A strand with backbone groups free to pair, next to a loop of mostly small and polar residues, poses a mixed chemical problem: a binder has to cover greasy patches while giving partners to the polar groups it buries. The site here, on a gp53-like domain-containing protein from Enterobacteriaceae, was of this kind, and the binder was a nanobody. All structures and binding effects described below were computational predictions rather than laboratory measurements.

Target sequence: MSFFSSNMSTNGYSKLPGGLIIQWGWFAVDTTNGVVSNKYVNLPIAMPTALLSVIAMFSTQDPSVRYVGFNTALTSRSQVNFTYVTPTTNSIFFIVMGC

Starting nanobody: QVQLQESGGGSVQAGGSLRLSCVASGSGYRFTEMDWYRQAPGKQRELVAGIYRDGHARYGDFVKGRFTISRDNAKNTVYLQMDSLKPEDTAVYYCAADVLRGGVILFGYWGHGTQVTVSS

Computed backbone of the complex, before any changes:
Amino acid sequence: MSFFSSNMSTNGYSKLPGGLIIQWGWFAVDTTNGVVSNKYVNLPIAMPTALLSVIAMFSTQDPSVRYVGFNTALTSRSQVNFTYVTPTTNSIFFIVMGC
Amino acid sequence: QVQLQESGGGSVQAGGSLRLSCVASGSGYRFTEMDWYRQAPGKQRELVAGIYRDGHARYGDFVKGRFTISRDNAKNTVYLQMDSLKPEDTAVYYCAADVLRGGVILFGYWGHGTQVTVSS
């Protein structure tokens, strides 16, 4: 059995047996100055059929004032709208699952 | 059931314009992004443009400002205004939509496509 495509880079994906696809990556964000901000982030590839789950967190030593979510109404199989608050420039890391 | 119905395709000479429409229907469904894709014979399907409910739009690199996507949320309709058409824009244009169902689960749907032919 061969896997038809994967990209094992820092923003990458892997297609698994049975059609499950796992994708991962990160993106930089600037300070939000106490206001919720958002960013449209492209997935490494579009999910062929469905986006099933989105998980993300900040890379931080102090999570007490850093929050990340996503806006389902502004999310698609190829692009996630992450929402966040951060007092400084930082990075958000994500994993998504779909098929 | 989600159904997508394209219209507005046809033949036009180079430099001309066309406006495509796509109406989405489906009781109980919430549409997030609505898109236009195209596929020419022997080529892979490629994104032309996409638009979210808030009006945020994105375009394929080949568009270079020639096409404009827009959306009427009350009618669940997406439009593609195509100006300055070139023979290489000849393709079947497909409407696509992402649908929220069960919270964070998104499913994709496709229309049947509408032919656009640009003659030189």

Residues are numbered sequentially along each chain, without an antibody numbering scheme. At the start, the nanobody's CDR3 paired its backbone with the target strand at Thr49 and Leu51, and its Asp98 formed a salt bridge with target Arg77. CDR1 touched the target loop running from Thr72 to Ser78, while CDR2 met that loop and the target's Tyr40 and Gln79. In each round, a script made several swaps in the working design, the best so far, and the variant was compared with it.

In the H56V and L106W variant of the first round, the predicted interaction with the target was weakened. His56 in CDR2 had rested against target Tyr40. Leu106 in CDR3 had made a backbone hydrogen bond with target Leu51 and touched Leu51, Thr75 and Ser76. The variant could not be placed reliably, so its contacts were unknown. Valine may have offered Tyr40 too little surface, or tryptophan may have crowded the strand. The starting design stayed.

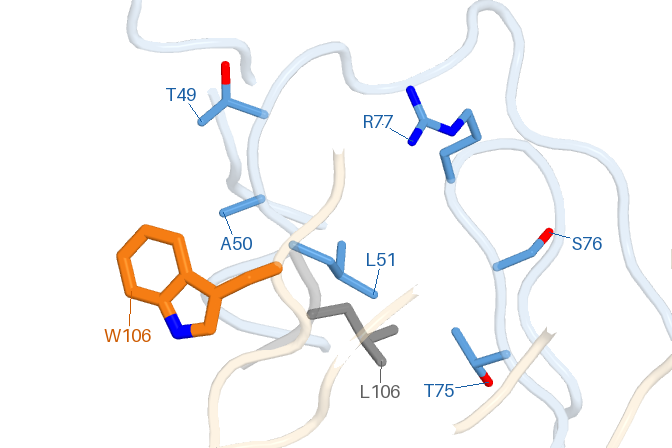
Close-up of L106W near target Leu51, Thr75 and Ser76, with the old side chain gray, the new one orange and target residues blue. Throughout, dashed lines are the polar contacts of just the one model drawn; the text follows the consensus of the predictions, so the two can differ.

Round two's variant, T32N with R53P and L106A, was judged against the target: a large gain in predicted affinity. In CDR1, Thr32 had touched target Ala73 and hydrogen-bonded to the backbone of Thr75, whereas the amide of Asn32 bonded to the backbone of both. Ala106 kept its backbone bond to target Leu51 and now lay against Ser76 and Arg77, so a smaller side chain may have let CDR3 settle better. Position 53 in CDR2 had no lasting contact before or after.

Elsewhere, the binder's framework Tyr37 picked up target Ala46 and Ser78, and its Tyr52 traded contacts with Thr75 and Ser76 for a bond to the Leu74 backbone. No single swap could be credited, and all three entered the working design.

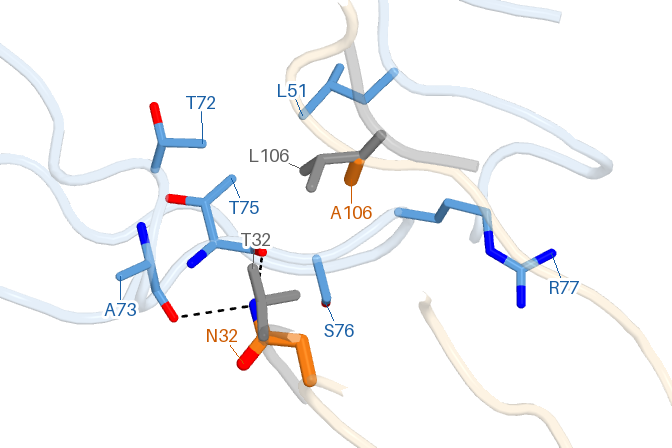
L106A and T32N, shown with target Leu51, Ala73, Thr75, Ser76 and Arg77.

With V104Q, I105L and F107L made in CDR3, the binder was predicted to bind much worse, and no dependable pose emerged. Val104 had only grazed the target strand, and Phe107 had leaned on target Thr49. Ile105, however, had paired its backbone with target Leu51 and nestled against Leu51, Leu52, Ser53, Val54 and Phe70. Leucine is just as greasy but branches farther from the backbone, so shape may have mattered here. The swaps were dropped.

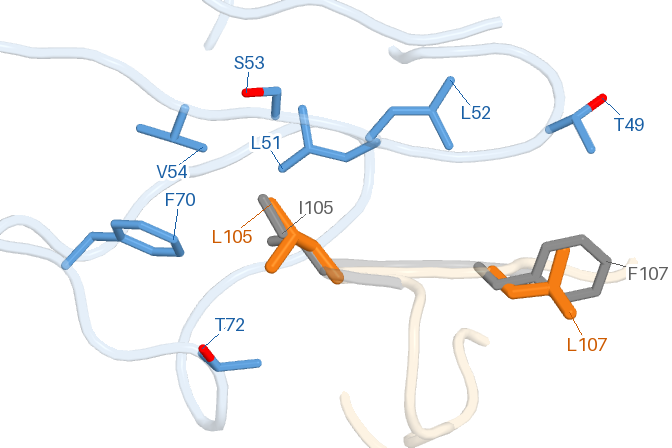
I105L and F107L beside target Thr49, Leu51, Leu52 and Phe70.

Predicted affinity for the V104I and F107E variant went down in round four. The larger Ile104 settled against target Leu52, and Glu107 touched Ala50 where the phenylalanine had touched Thr49. The binder's Asn32 moved one backbone bond from target Ala73 to Thr72, its Tyr52 regained Thr75, and its Tyr37 lost Ala46 and Ser78. These mixed changes did not clearly explain the loss, and the working design stood.

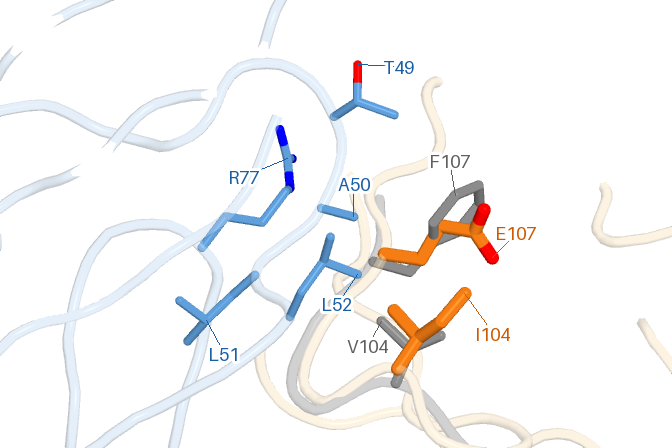
F107E and V104I alongside target Thr49, Ala50 and Leu52.

For N32V with F107P, the call in round five was that predicted binding was sharply down, with no trustworthy placement. Valine had no side-chain group to replace the hydrogen bonds from Asn32 to the backbone of target Ala73 and Thr75. Proline removed the ring that lay on target Thr49 and constrained the CDR3 backbone just where it paired with the target. Either could have been costly, and neither was kept.

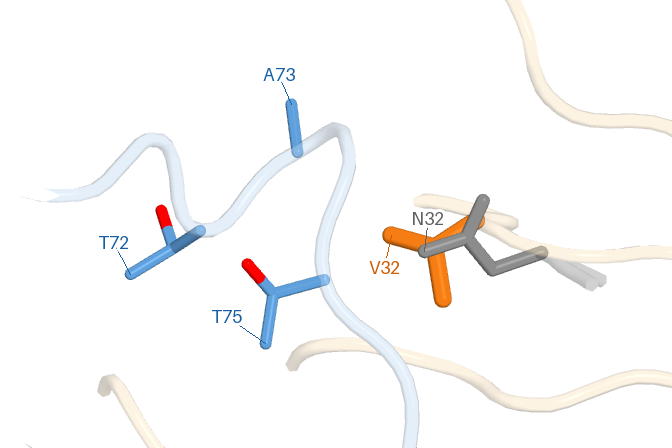
N32V next to target Thr72, Ala73 and Thr75.

In the A96Q, I105Y and A106E variant, the modelled interaction was greatly weakened and the pose became uncertain. Ala96 in CDR3 had barely reached target Arg77, while Ile105 and Ala106 had both made backbone bonds with target Leu51. All three replacements were bigger and more polar. Glutamate might seem a natural partner for nearby Arg77, but crowding along the paired strand plausibly outweighed any attraction. The variant was discarded.

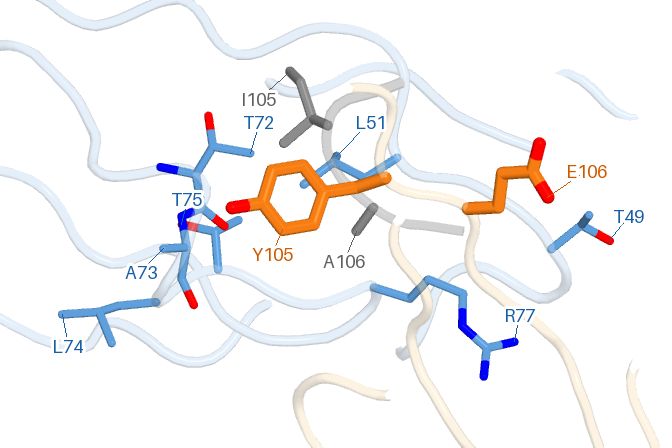
I105Y and A106E, laid onto the earlier design's pose, with target Leu51, Thr75 and Arg77.

Round seven set R58D with I105F against the target: a large loss in computed affinity. Arg58 in CDR2 had hydrogen-bonded to target Asn42 and Ser78 and lain against Gln79. Aspartate was much shorter, oppositely charged and unable to donate those bonds. Phenylalanine kept position 105 hydrophobic, but its flat ring may have fitted poorly among target Leu51, Leu52 and Phe70. No reliable pose could separate these possibilities, and the working design was unchanged.

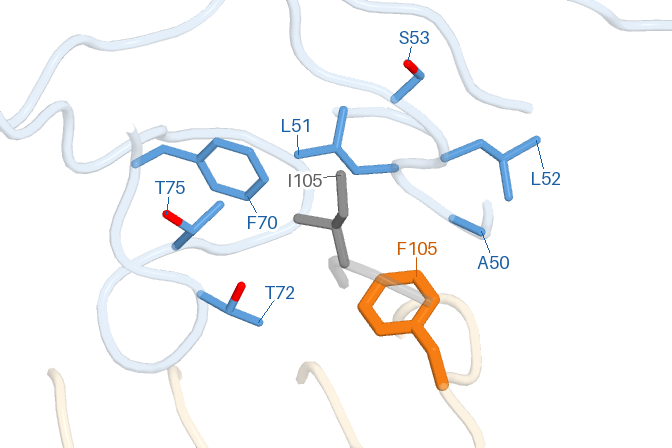
I105F, superimposed on the earlier design's pose, among target Leu51, Leu52, Ser53 and Phe70.

Given R58N and G108Y, the binder was expected to bind far worse, and its position on the target was unresolved. Asparagine could donate hydrogen bonds but probably lacked arginine's reach toward target Asn42 and Ser78. Gly108 in CDR3 had paired its backbone with target Thr49, and tyrosine added bulk while restricting the angles that backbone could adopt. Both swaps were left behind.

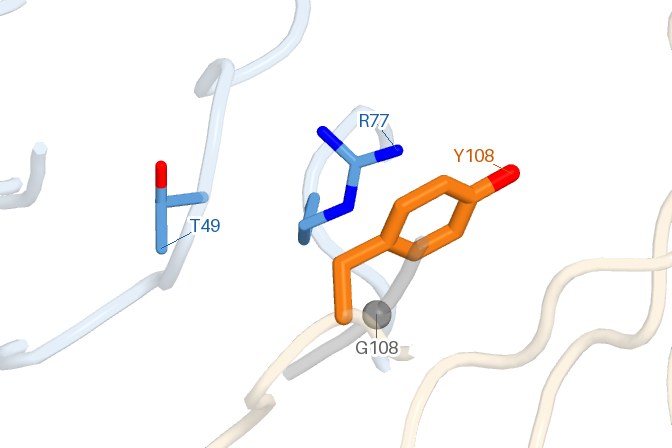
G108Y with target Thr49 and Arg77.

Predicted affinity for the H56F, I105T and Y109H variant fell steeply in round nine, again without a dependable pose. Phenylalanine kept a ring where His56 had met target Tyr40, but lacked its polar nitrogens. Tyr109 in CDR3 had bonded to target Arg77 through its backbone, which histidine could in principle also do. Threonine kept the branching of Ile105 but was smaller and polar, a likely mismatch for the target's greasy patch. Nothing was carried forward.

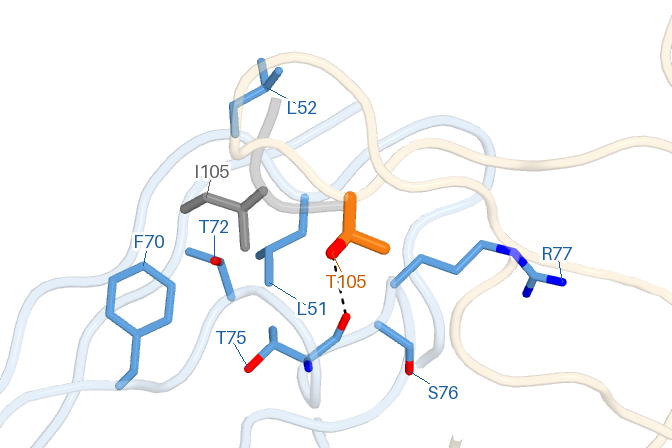
I105T near target Leu51, Leu52, Phe70 and Thr75.

The prediction for R58K, D98I and Y109P was that binding was far down, and the complex could not be modelled with confidence. Asp98 had touched target Ser76 and held Arg77 by both a salt bridge and a bond to its backbone, and isoleucine could form neither. Lysine preserved the charge at 58 but not arginine's broad, forked hydrogen-bonding tip. Proline risked disturbing the backbone bond between position 109 and target Arg77. The working design remained in place.

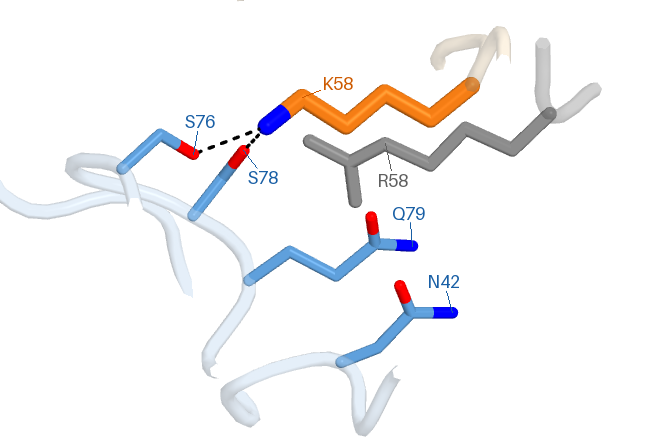
R58K facing target Asn42, Ser78 and Gln79.

In round eleven's R58Q, A97S and G108P variant, the predicted interaction was much weaker, with no firm pose. Glutamine was shorter than the arginine that had reached target Asn42 and Ser78, and uncharged. Ala97 in CDR3 had bonded to target Arg77 through its backbone, so serine posed no obvious conflict. Proline, rigid and lacking a backbone NH, seemed ill suited to take over the pairing of Gly108 with target Thr49. These swaps were dropped too.

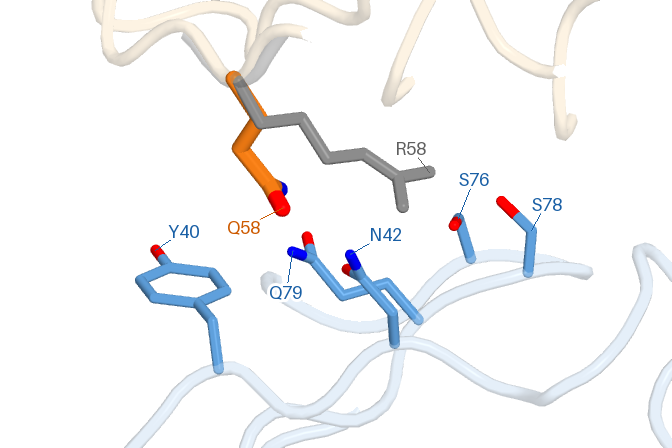
R58Q, placed in the earlier design's pose, with target Asn42, Ser78 and Gln79.

The variant carrying Y52D, A97R and F107E showed a large loss in predicted affinity and was set aside. Tyr52 in CDR2 had covered target Tyr40 and Leu74 while hydrogen-bonding to Gln79 and the Leu74 backbone, a double job that a short aspartate was unlikely to manage. Arginine at 97 put positive charge near target Arg77, and glutamate replaced the ring that had touched target Thr49. Without a credible pose, the blame could not be divided.

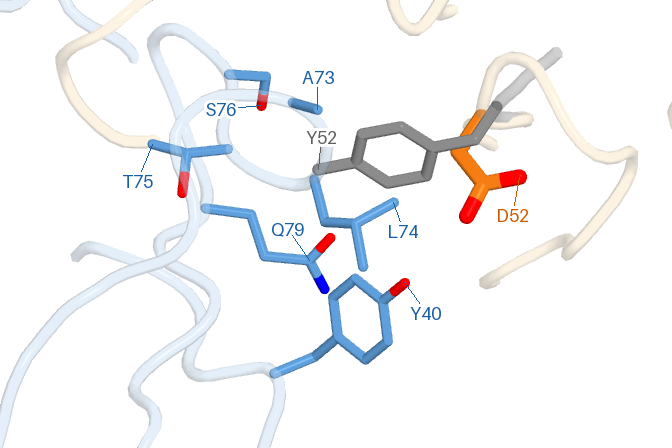
Y52D, overlaid on the earlier design's pose, with target Tyr40, Leu74 and Gln79.

With D54N, G108Y and Y109W in place, the binder was predicted to bind much worse and could not be positioned reliably. Asp54 in CDR2 had only brushed target Leu74, so that contact explained little. The other swaps put adjacent large rings where the binder's backbone had bonded to target Thr49 and Arg77. G108Y had also appeared in round eight, which cast suspicion on it without isolating it. The working design was retained.

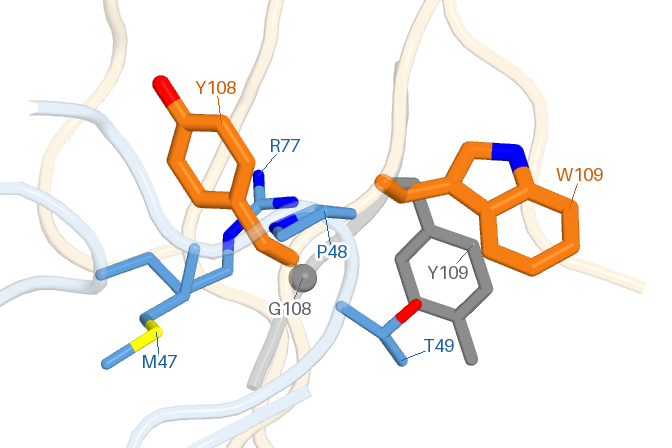
G108Y and Y109W, laid onto the earlier design's pose, near target Pro48, Thr49 and Arg77.

Predicted affinity for the Y29F, R30H and L100S variant went up in round fourteen. Positions 29 and 30 in CDR1 had no lasting target contact before or after, and Ser100 in CDR3 just grazed target Thr72, where leucine had made no regular contact. The binder's Asn32, Tyr52 and Tyr37 shifted as they had in round four, which had the opposite outcome, so the contacts did not explain the gain. An indirect effect on loop shape was possible. This variant became the working design.

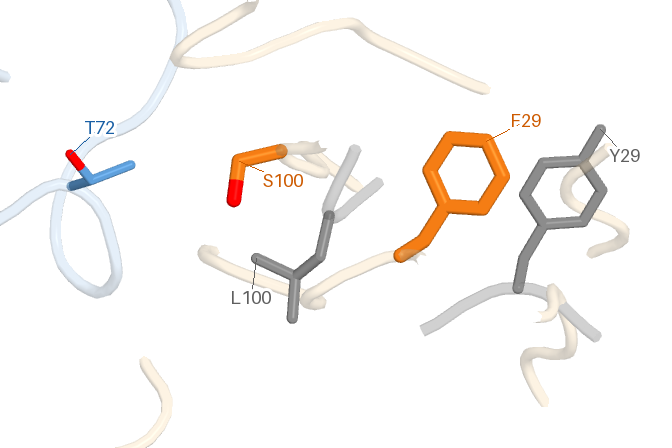
L100S and Y29F, with target Thr72.

For Y52I, D54G and D98S, the computed verdict was that binding was sharply down, with no secure pose. In the new working design, Tyr52 had spread across target Tyr40, Leu74, Thr75, Ser76 and Gln79, hydrogen-bonding to the last two, and Asp54 had bonded to Tyr40 and touched Leu74. Isoleucine and glycine could supply none of these side-chain bonds, and serine at 98 could not form a salt bridge with target Arg77. The combined loss probably mattered, and the variant was dropped.

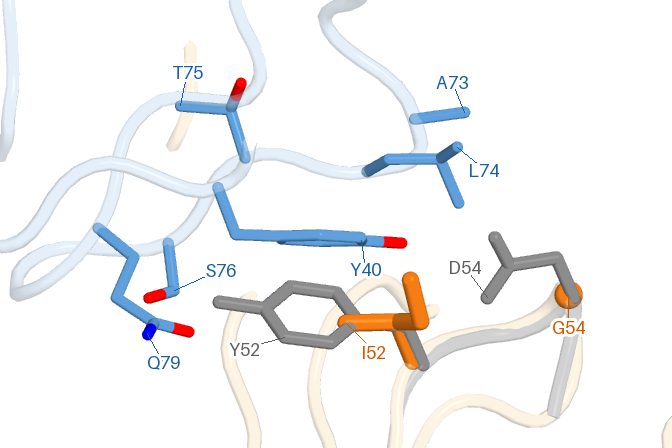
Y52I and D54G, set in the earlier design's pose, with target Tyr40, Leu74, Ser76 and Gln79.

In the D98A, V104W and F107R variant, the predicted interaction was severely weakened and the placement was doubtful. Alanine removed the charge that paired with target Arg77, while arginine added a potentially repelling charge where Phe107 had lain on target Thr49 and Ala50. Tryptophan may also have been too large for the spot where Val104 met target Leu52. None of the three was kept.

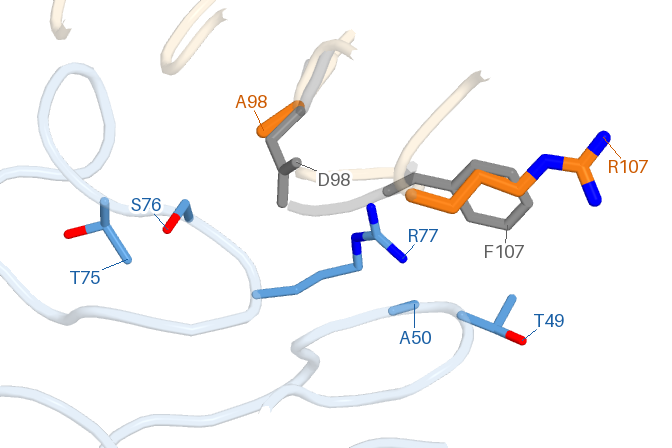
F107R and D98A with target Thr49, Ala50 and Arg77.

Round seventeen's variant, R58L with G103A, gave a large loss in modelled affinity, though its contacts could still be read. Arg58 had hydrogen-bonded to target Ser78 and rested on Gln79, whereas leucine lost the bond and scarcely reached Gln79. Position 103 in CDR3 grazed target Leu52 both before and after, but neighboring Val104 lost its contact with that residue. The missing arginine was the likelier cause, given the earlier losses involving position 58. The working design stood.

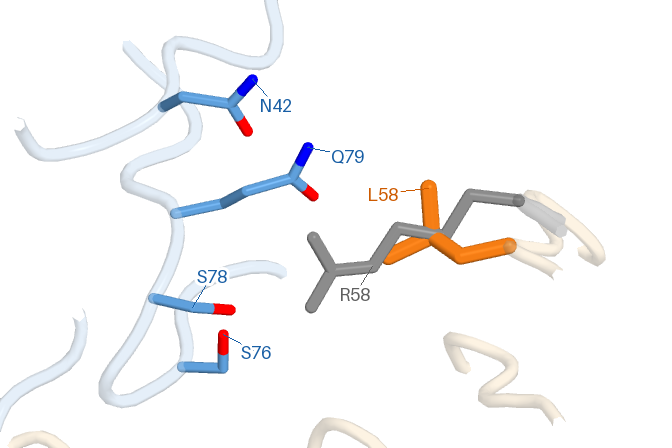
R58L beside target Ser76, Ser78 and Gln79.

Once R58V, V104Q and I105L were made, the binder was expected to bind far worse, and no convincing pose was found. Valine could not replace the bond from Arg58 to target Ser78. Glutamine put a polar group where Val104 had touched target Leu52, and leucine reshaped the side chain that had fitted against the target strand, Phe70 and Thr75. Those two swaps had also shared in round three's predicted loss. The variant was discarded.

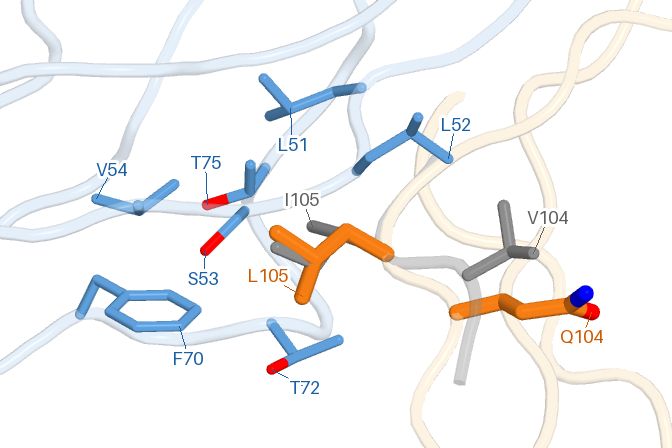
I105L and V104Q against target Leu51, Leu52, Phe70 and Thr75.

Predicted affinity for the G103Y and F107E variant rose in round nineteen. Tyr103 only skimmed target Leu52, as glycine had, and Glu107 kept the contact with target Ala50 while giving up Thr49. The contacts offered no clear reason for the gain. A distant attraction to target Arg77 was conceivable, but no salt bridge appeared, and F107E had also been present in the losses of rounds four and twelve. Both swaps entered the working design, with the credit unassigned.

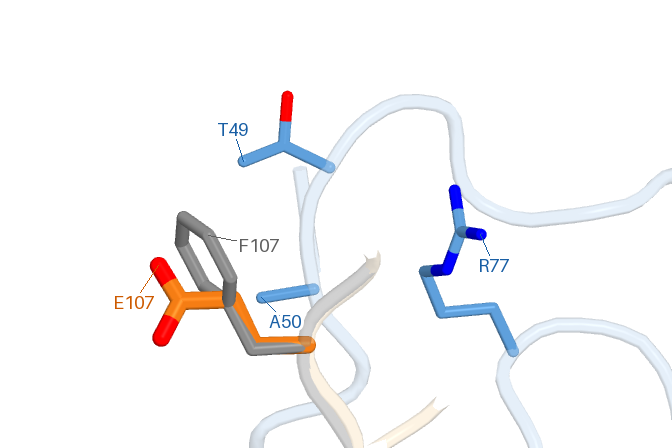
F107E with target Thr49, Ala50 and Arg77.

That design was the best overall. It carried Y29F, R30H, T32N, R53P, L100S, G103Y, L106A and F107E, and it was predicted to bind far better than the start, with a confidently modelled interface. In that model, the binder's His30 also touched target Ala73, and its Pro53 touched Leu74.

Final nanobody: QVQLQESGGGSVQAGGSLRLSCVASGSGFHFNEMDWYRQAPGKQRELVAGIYPDGHARYGDFVKGRFTISRDNAKNTVYLQMDSLKPEDTAVYYCAADVSRGYVIAEGYWGHGTQVTVSS

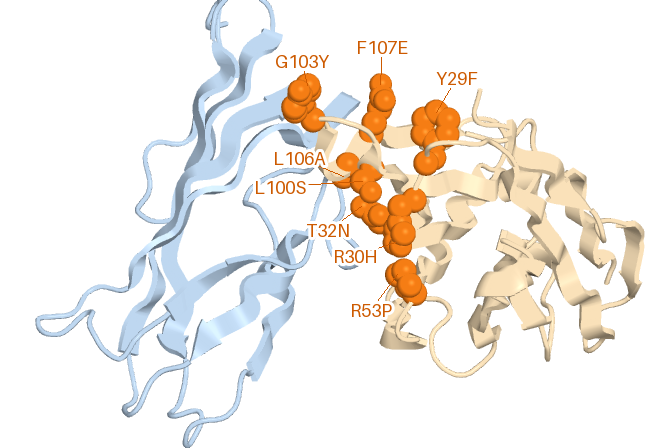
The whole final complex, with the target pale blue, the binder pale orange and side chains that differ from the start shown as orange spheres.

Along the target's Thr49 to Leu51 stretch, the predictions favored a backbone paired through binder positions 105, 106 and 108. They preferred isoleucine at 105 against the target's Leu51, Leu52 and Phe70, a small alanine at 106 and glycine at 108. On the target's loop and its neighbors, they favored well-placed polar groups: the binder's Asn32 bonding to the loop backbone, Asp98 pairing with Arg77, and the long Arg58 reaching Ser78 and Gln79. The binder's Tyr52 supplied both a ring and a hydroxyl between target Tyr40 and the loop, supported by Glu33 at target Ser76 and by Asp54 and His56 at target Tyr40.

Every variant that replaced binder Tyr52, Arg58, Asp98, Ile105 or Gly108 was predicted to bind much worse, even when the replacement was chemically similar, although no swap was ever tested alone. The predictions therefore argued against losing the charges at 58 and 98, adding bulk at 106 or 108, or placing proline along the paired strand. They left more room at lightly engaged positions such as 29, 30, 53, 100 and 103 and, depending on the accompanying swaps, at 107.